The target is an anti-sigma factor antagonist from Alphaproteobacteria.

Target sequence: MQIGESNHGTILIVTVAGRLDSTTSPEFEKHILGRIEAGQTDILVDFAALDFISSAGLRVMLMAAKRVKAAKGRMALCGLNDNIAKVFEISGFLSIFTVYPDQQAALAATA

Starting antibody Fv, numbered sequentially along each chain: VH: EVKLLESGPGLVAPSESLSITCTISGFSLTKYGVSWIRQPPGKGLEWLGVISKNGSTDFNSLFKSRLSITRDNSKSQVFLEMDSLQTDDTAMYYCAKVGDVAPFGYWGQGTSVTVSS VL: EIVMTQSPKFMSTSIGDRVNITCKATQNDEAYLTWYQQKPGQSPQALIFLISTRATGVPARFTGSGSGTDFTLTINNVKSEDLADYFCLQLNEYRFTFGSGTKLEIK

Predicted complex (target, then binder):
């Protein structure tokens, strides 16, 4: 699992590649919650290279979303492949997040 | 005020088919899926299958050849069909909302189905 | 296919005791794991979801833990109203698998 970052204005773009499972989710949790605690509250998570997400990964996403909301920010997703999108649907998480096809669509909507 | 209500035949003869209707309120079938679960008397829960918000279905492999799940979004109804019933298909049949914050966060009260010769 | 095995199958306990119920999966695939409580004559209700998060209104004496293939529901300070059947539920991709179930009786 690889985590990348970039910025677009005030938006922190976090890219995640590989798998979010019980062995990789602690690293992602530390990264994303650390950024939120440091004051980054406008976040786009790009899952275009994500192959798998487990309940451990979904728990991190829920926790991050709650903290961003408490900080009056927003968190959006992009790049969900069909399998990942279905996992978010049946867990109920697809209705929690604003989801865009890709980074360009997400950044254009937030301009 | 999410509600689900199962309605079924009560009694079915062996080798015949079962049809159960789940009528929902308080959520849209275009936003949330519905799952079917059964519980034989005095036994545990068995997941049967699910219809996702986009209409695609997935089934427990043990039942897949005998099951069909369909829906009518305009009537807020989901339908379970099961073929070739045997006496060990006797159970309480539940429908449940898929994926609020927990899978199956809201369940119907169940409908009892007895398969008797 | 994934099988979820719960243990013990039956347990008799006293008010105030601590109870552990385990759920084991046959594969080390990550799962969306939920615990359900089913009181006599009722439909199941969600107790713990995402392994360790309590559902709304669930007392703090219920805790969930585990990872990989091994998961535990702990009930601290058992009360008479905890008389129920308990089930784990795993989501793997688009398939749900219930555990075999644990019947908890109160002496």

All structures and binding effects described here come from computation rather than measurement.

The first step was VL F49V, at a framework phenylalanine that grazed target Leu62. Predicted binding strength was about level with the starting design, which remained the template. Valine made no steady contact, so the ring had probably contributed little.

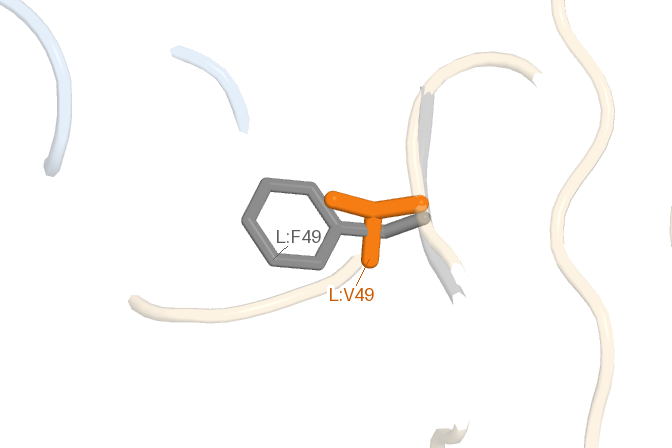
VL F49V, with the old side chain gray and the new one orange; target residues, blue in other close-ups, are too distant to appear. These views use one predicted model apiece and draw its polar contacts as dashes; the text follows the consensus of the predictions, so the two can differ.

VH V101Q replaced a CDR-H3 valine that lightly touched target Ser91. Predicted binding improved, and this became the template. Glutamine only brushed target Gly92 and Ser95, but VH Gly33 gained a backbone hydrogen bond to target Glu89. A polar residue may suit this edge, though the contacts leave the reason uncertain.

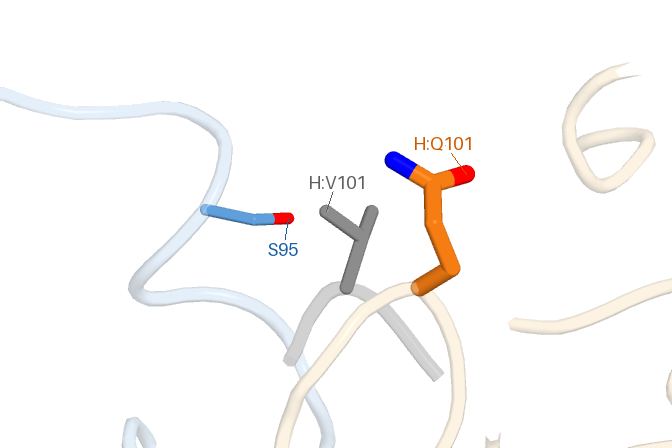
VH V101Q beside target Ser95.

VH K53S shortened a CDR-H2 lysine that packed on target Glu89 and bonded to it through the backbone. Predicted affinity was about the same, and the template stood. Serine kept the backbone bond and added another hydrogen bond to Glu89, suggesting that the positive charge was dispensable.

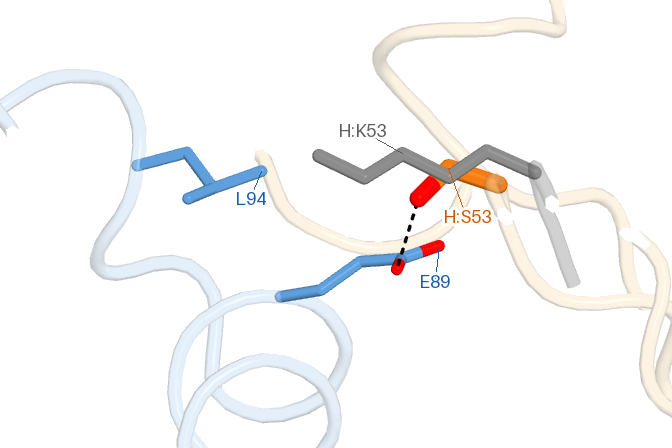
VH K53S with target Glu89 and Leu94.

VL L91D changed a CDR-L3 leucine lying against target Ile90 and Ser91. The variant was modelled as a weaker binder and was dropped. It could not be placed confidently on the target; burying a carboxylate against isoleucine would plausibly be costly.

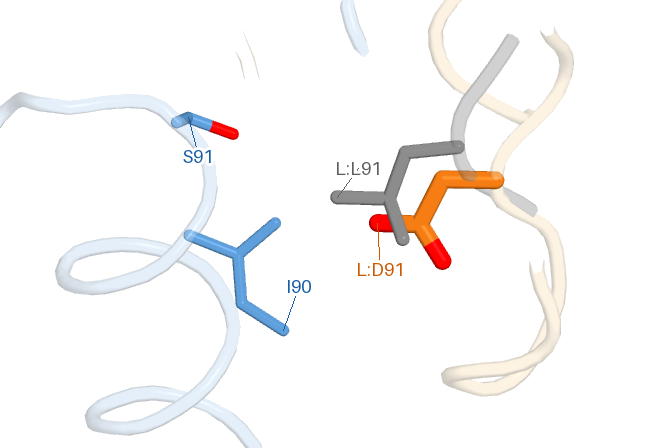
VL L91D with target Ile90 and Ser91.

VL Y32M + L91D paired that substitution with one at a CDR-L1 tyrosine, which packed on target Ser55, Leu58 and Ser91 and bonded to the Ser91 backbone. The pair was predicted to hurt binding and was not kept. Methionine preserved the packing without the hydrogen bond, while aspartate lost Ile90, again suggesting a need for a nonpolar residue there.

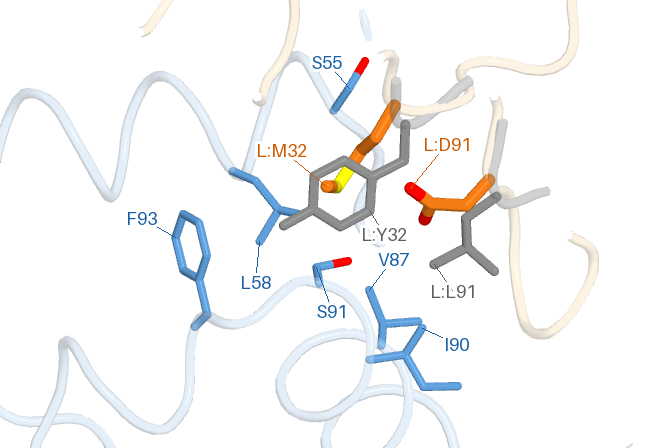
VL Y32M + L91D with target Ser55, Leu58, Ile90 and Ser91.

VH V98N altered a CDR-H3 valine resting on target Ile90. Computed binding strength was higher, making this the template. Asparagine kept the packing and hydrogen-bonded to the Ile90 backbone, while VH Gln101 gained a backbone bond to target Gly92. The amide probably helped by satisfying main-chain groups that valine could not.

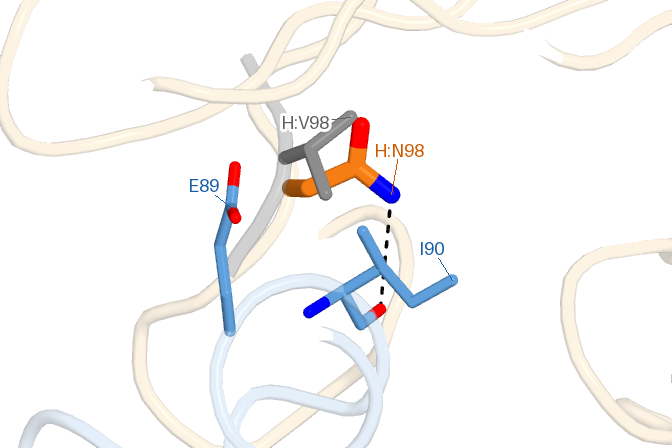
VH V98N with target Glu89 and Ile90.

Next came VH S52W + D100G with VL A31G + Y32L. VH Ser52 had skimmed target Lys86 and Glu89, and VH Asp100 target Gly92 and Ser95. VL Ala31 bonded through its backbone to target Ser55, while VL Tyr32 bonded to the target's Ile53 backbone and covered Ser54, Ser55, Leu58, Val87 and Ser91. Predicted binding improved, and all four entered the template.

The tryptophan packed across target Lys86, Glu89 and Ile90. VL Leu32 retained Ser54, Ser55 and Leu58, VL Gly31 kept the backbone bond, and VH Gly100 hardly made contact. VH Asn98 moved its hydrogen bond to target Glu89. The indole's broad surface is an attractive explanation, but its contribution was not isolated.

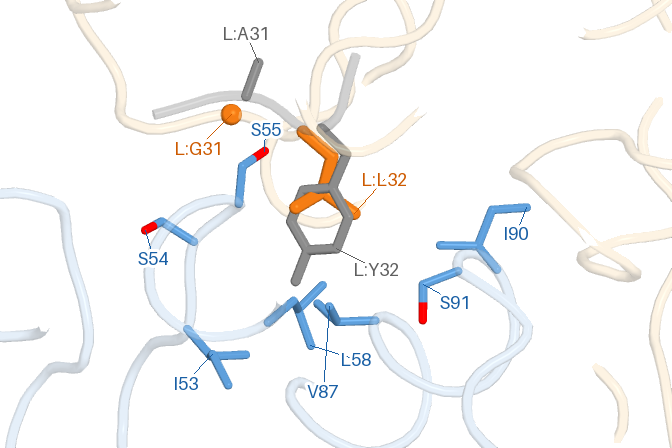
VL A31G + Y32L with target Ser54, Ser55, Leu58 and Val87.

VH Y32N with VL Y94N removed two tyrosines. The first, in CDR-H1, grazed target Glu89, Leu94 and Ser95; the second, in CDR-L3, by then had no steady contact. The result was a predicted affinity gain, and both were carried forward. Neither asparagine did much at the interface, although VL Glu93 now packed on target Asn83. The contacts do not really explain the gain.

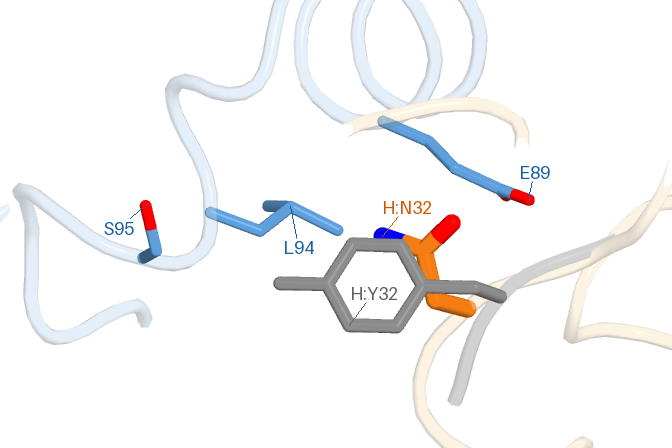
VH Y32N near target Glu89, Leu94 and Ser95.

The following step combined VH N32S with VL E30D + F49Y + L50Q. VH Asn32 and VL Phe49 only brushed target Glu89 and Phe93, respectively. VL Glu30 lay against target Asp21, Ser22, Phe52 and Ser54, hydrogen-bonding to both serines. VL Leu50, in CDR-L2, packed on target Ser55, Leu58, Arg59 and Phe93, with a backbone bond to Arg59. The modelled variant bound more weakly and was set aside.

Aspartate kept the serine bonds but lost Asp21 and Phe52, and glutamine retained only Phe93. The new serine and tyrosine made little or no contact. Reduced packing at VL 30 and 50 was the likely cost.

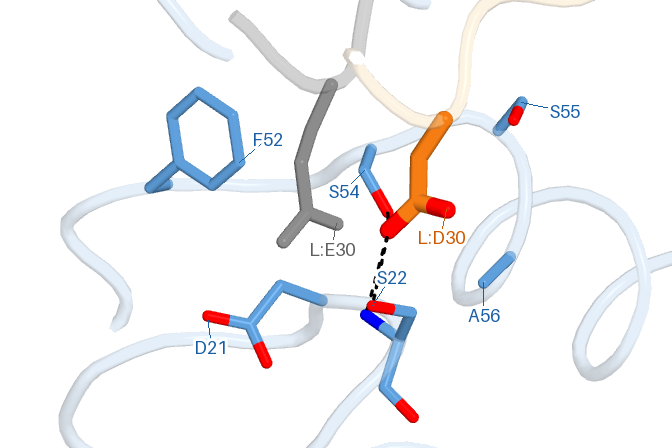
VL E30D with target Asp21, Ser22, Phe52, Ser54 and Ser55.

VH G33D with VL F96G changed the glycine whose backbone bonded to target Glu89 and a CDR-L3 phenylalanine packed on target Ile90. This was predicted to hurt binding badly, and the template stood. Aspartate put like charges together at Glu89, and glycine left Ile90 without that packing partner. Either could have outweighed a new salt bridge from VH Lys53 to Glu89.

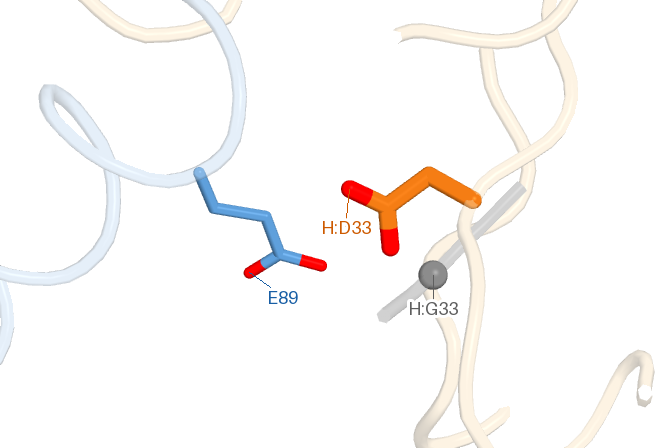
VH G33D beside target Glu89.

VL E30F + G31R + L32V + L91D involved the glutamate bonded to target Ser22 and Ser54, the glycine bonded to Ser55, the leucine on Ser54, Leu58 and Val87, and the leucine on Ile90. Predicted binding strength fell far below the template's, so none was kept. Phenylalanine lost the hydrogen bonds and valine made only glancing contacts, although arginine held Ser55 and reached Val87. Aspartate sat against Ile90, so several penalties probably accumulated.

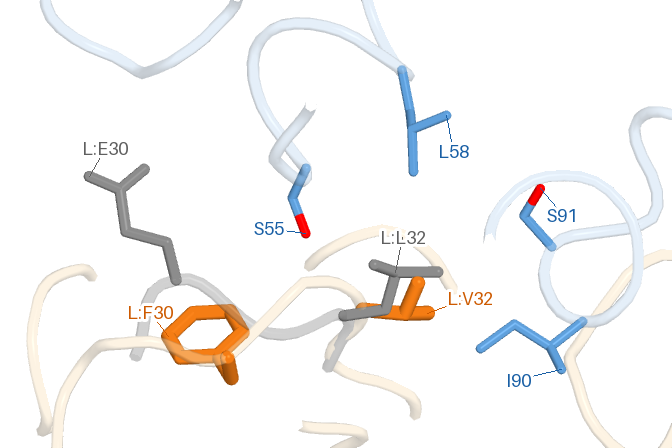
VL E30F + L32V with target Ser55, Leu58, Ile90 and Ser91.

In VH K31P + N32L + P103I with VL L32F, the original VH Lys31 and Asn32 grazed target Leu94 and Glu89, respectively. VH Pro103 packed on target Ile90 and Ser91, and VL Leu32 on Ser54, Leu58 and Val87. Predicted binding deteriorated sharply, and the set was dropped. Phenylalanine kept its predecessor's contacts, but isoleucine lost Ser91, the new proline had no steady contact, and VH Lys53 and Asn98 lost contacts with target Glu89. Moving prolines may have disturbed the VH loops.

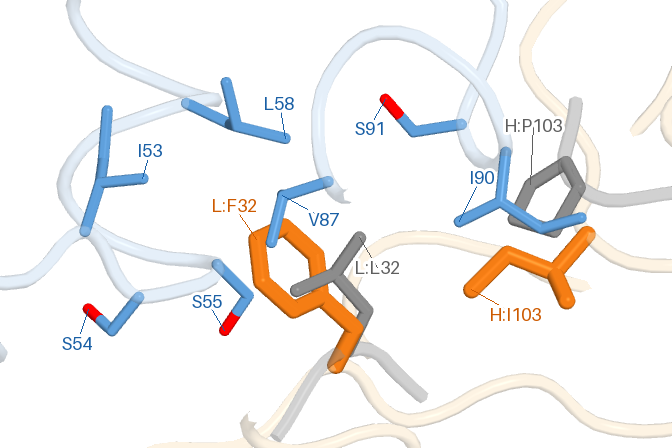
VL L32F and VH P103I with target Ser54, Leu58, Val87, Ile90 and Ser91.

VL L50A trimmed the leucine spanning target Ser55, Leu58, Arg59 and Phe93. It gave a predicted affinity loss, and leucine stayed. Alanine held none of these contacts, and new packing of VL Thr53 on target Leu62 apparently could not compensate. This patch seems to need nonpolar bulk.

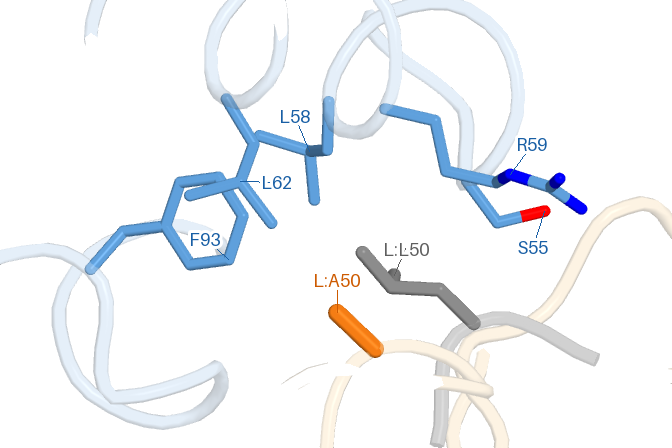
VL L50A with target Ser55, Leu58, Arg59, Leu62 and Phe93.

VH G33Y + F104Y with VL F96M changed the glycine bonded to target Glu89 and two phenylalanines on target Ile90. The variant was modelled as a stronger binder and became the template. VH Tyr33 packed on Glu89 and Ile90 and hydrogen-bonded to the Ile90 backbone, while the other two replacements kept their packing. VH Asn98 shifted to target Gly92, and VH Gln101 engaged Gly92 and Phe93. Filling the space beside glycine with an uncharged ring may have helped, though the substitutions were not separated.

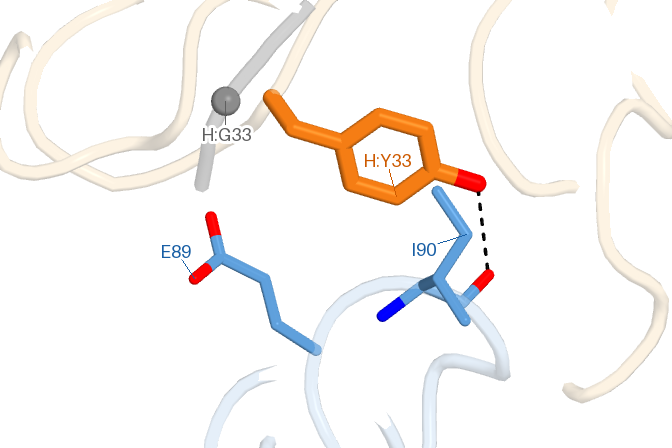
VH G33Y with target Glu89 and Ile90.

VH Y33W + W52M with VL M96I then altered three residues on target Ile90, the two aromatics also covering Glu89 and the tryptophan Lys86. This was predicted to weaken binding greatly and was not adopted. The new tryptophan packed on all three and bonded to Glu89, but lost the Ile90 backbone bond. Methionine merely brushed Lys86, while isoleucine kept its contact. The original pairing of rings probably fitted this helix better.

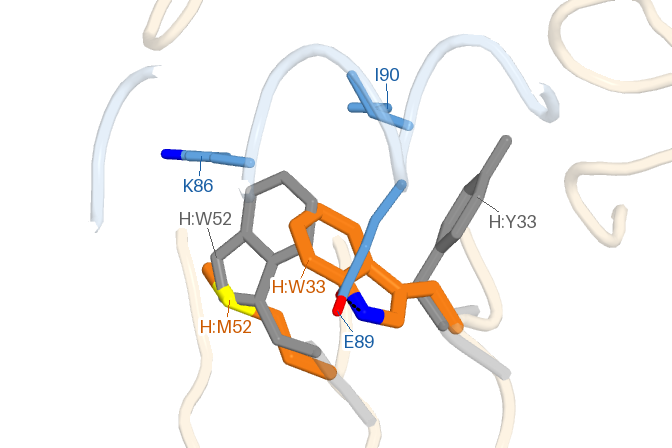
VH Y33W + W52M with target Lys86, Glu89 and Ile90.

VH D58S + N98L with VL L50K replaced an aspartate salt-bridged to target Lys86, the asparagine on Gly92, and the leucine on Leu58, Arg59 and Phe93. Computed binding strength was far lower, leaving the template unchanged. No reliable pose emerged, so any explanation is tentative, but the salt bridge was no longer possible and lysine would have brought positive charge to a nonpolar patch beside Arg59.

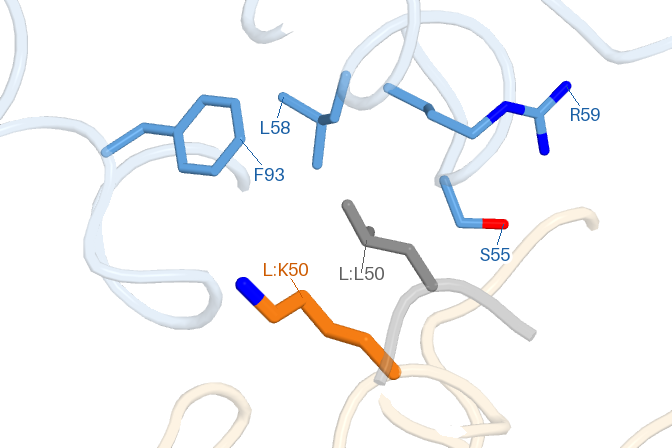
VL L50K with target Ser55, Leu58, Arg59 and Phe93.

The best design came from the VH G33Y + F104Y and VL F96M step. It had a confidently modelled interface and was predicted to bind far better than the start.

Final sequence: VH: EVKLLESGPGLVAPSESLSITCTISGFSLTKNYVSWIRQPPGKGLEWLGVIWKNGSTDFNSLFKSRLSITRDNSKSQVFLEMDSLQTDDTAMYYCAKNGGQAPYGYWGQGTSVTVSS VL: EIVMTQSPKFMSTSIGDRVNITCKATQNDEGLLTWYQQKPGQSPQALIFLISTRATGVPARFTGSGSGTDFTLTINNVKSEDLADYFCLQLNENRMTFGSGTKLEIK

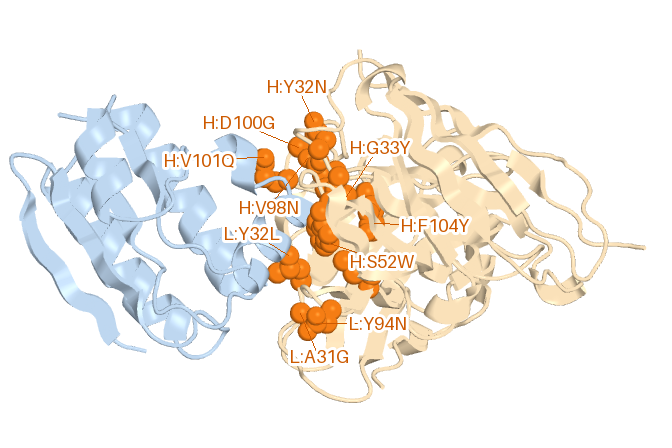
The final complex, with the target pale blue, the binder pale orange and side chains that differ from the start as orange spheres.

The predictions favor enclosing target Ile90 with aromatic or aliphatic side chains, here VH Tyr33, Trp52 and Tyr104 and VL Leu91 and Met96. The patch around target Leu58 and Phe93 favors leucine-sized packing from VL 32 and 50. Polar groups suit the margins: amides at VH 98 and 101 near target Gly92, glutamate at VL 30 for Ser22, and aspartate at VH 58 for Lys86, though those two acids were never changed alone. VL 49 and VH 53 each tolerated a smaller residue, the latter keeping its backbone bond to target Glu89.

The clearest things to avoid are aspartate at VL 91 and trimming VL Leu50. Combined substitutions also argue, less directly, against acid beside target Glu89, polar or charged residues at VL 50, and removing bulk from VH 52 or VL 96.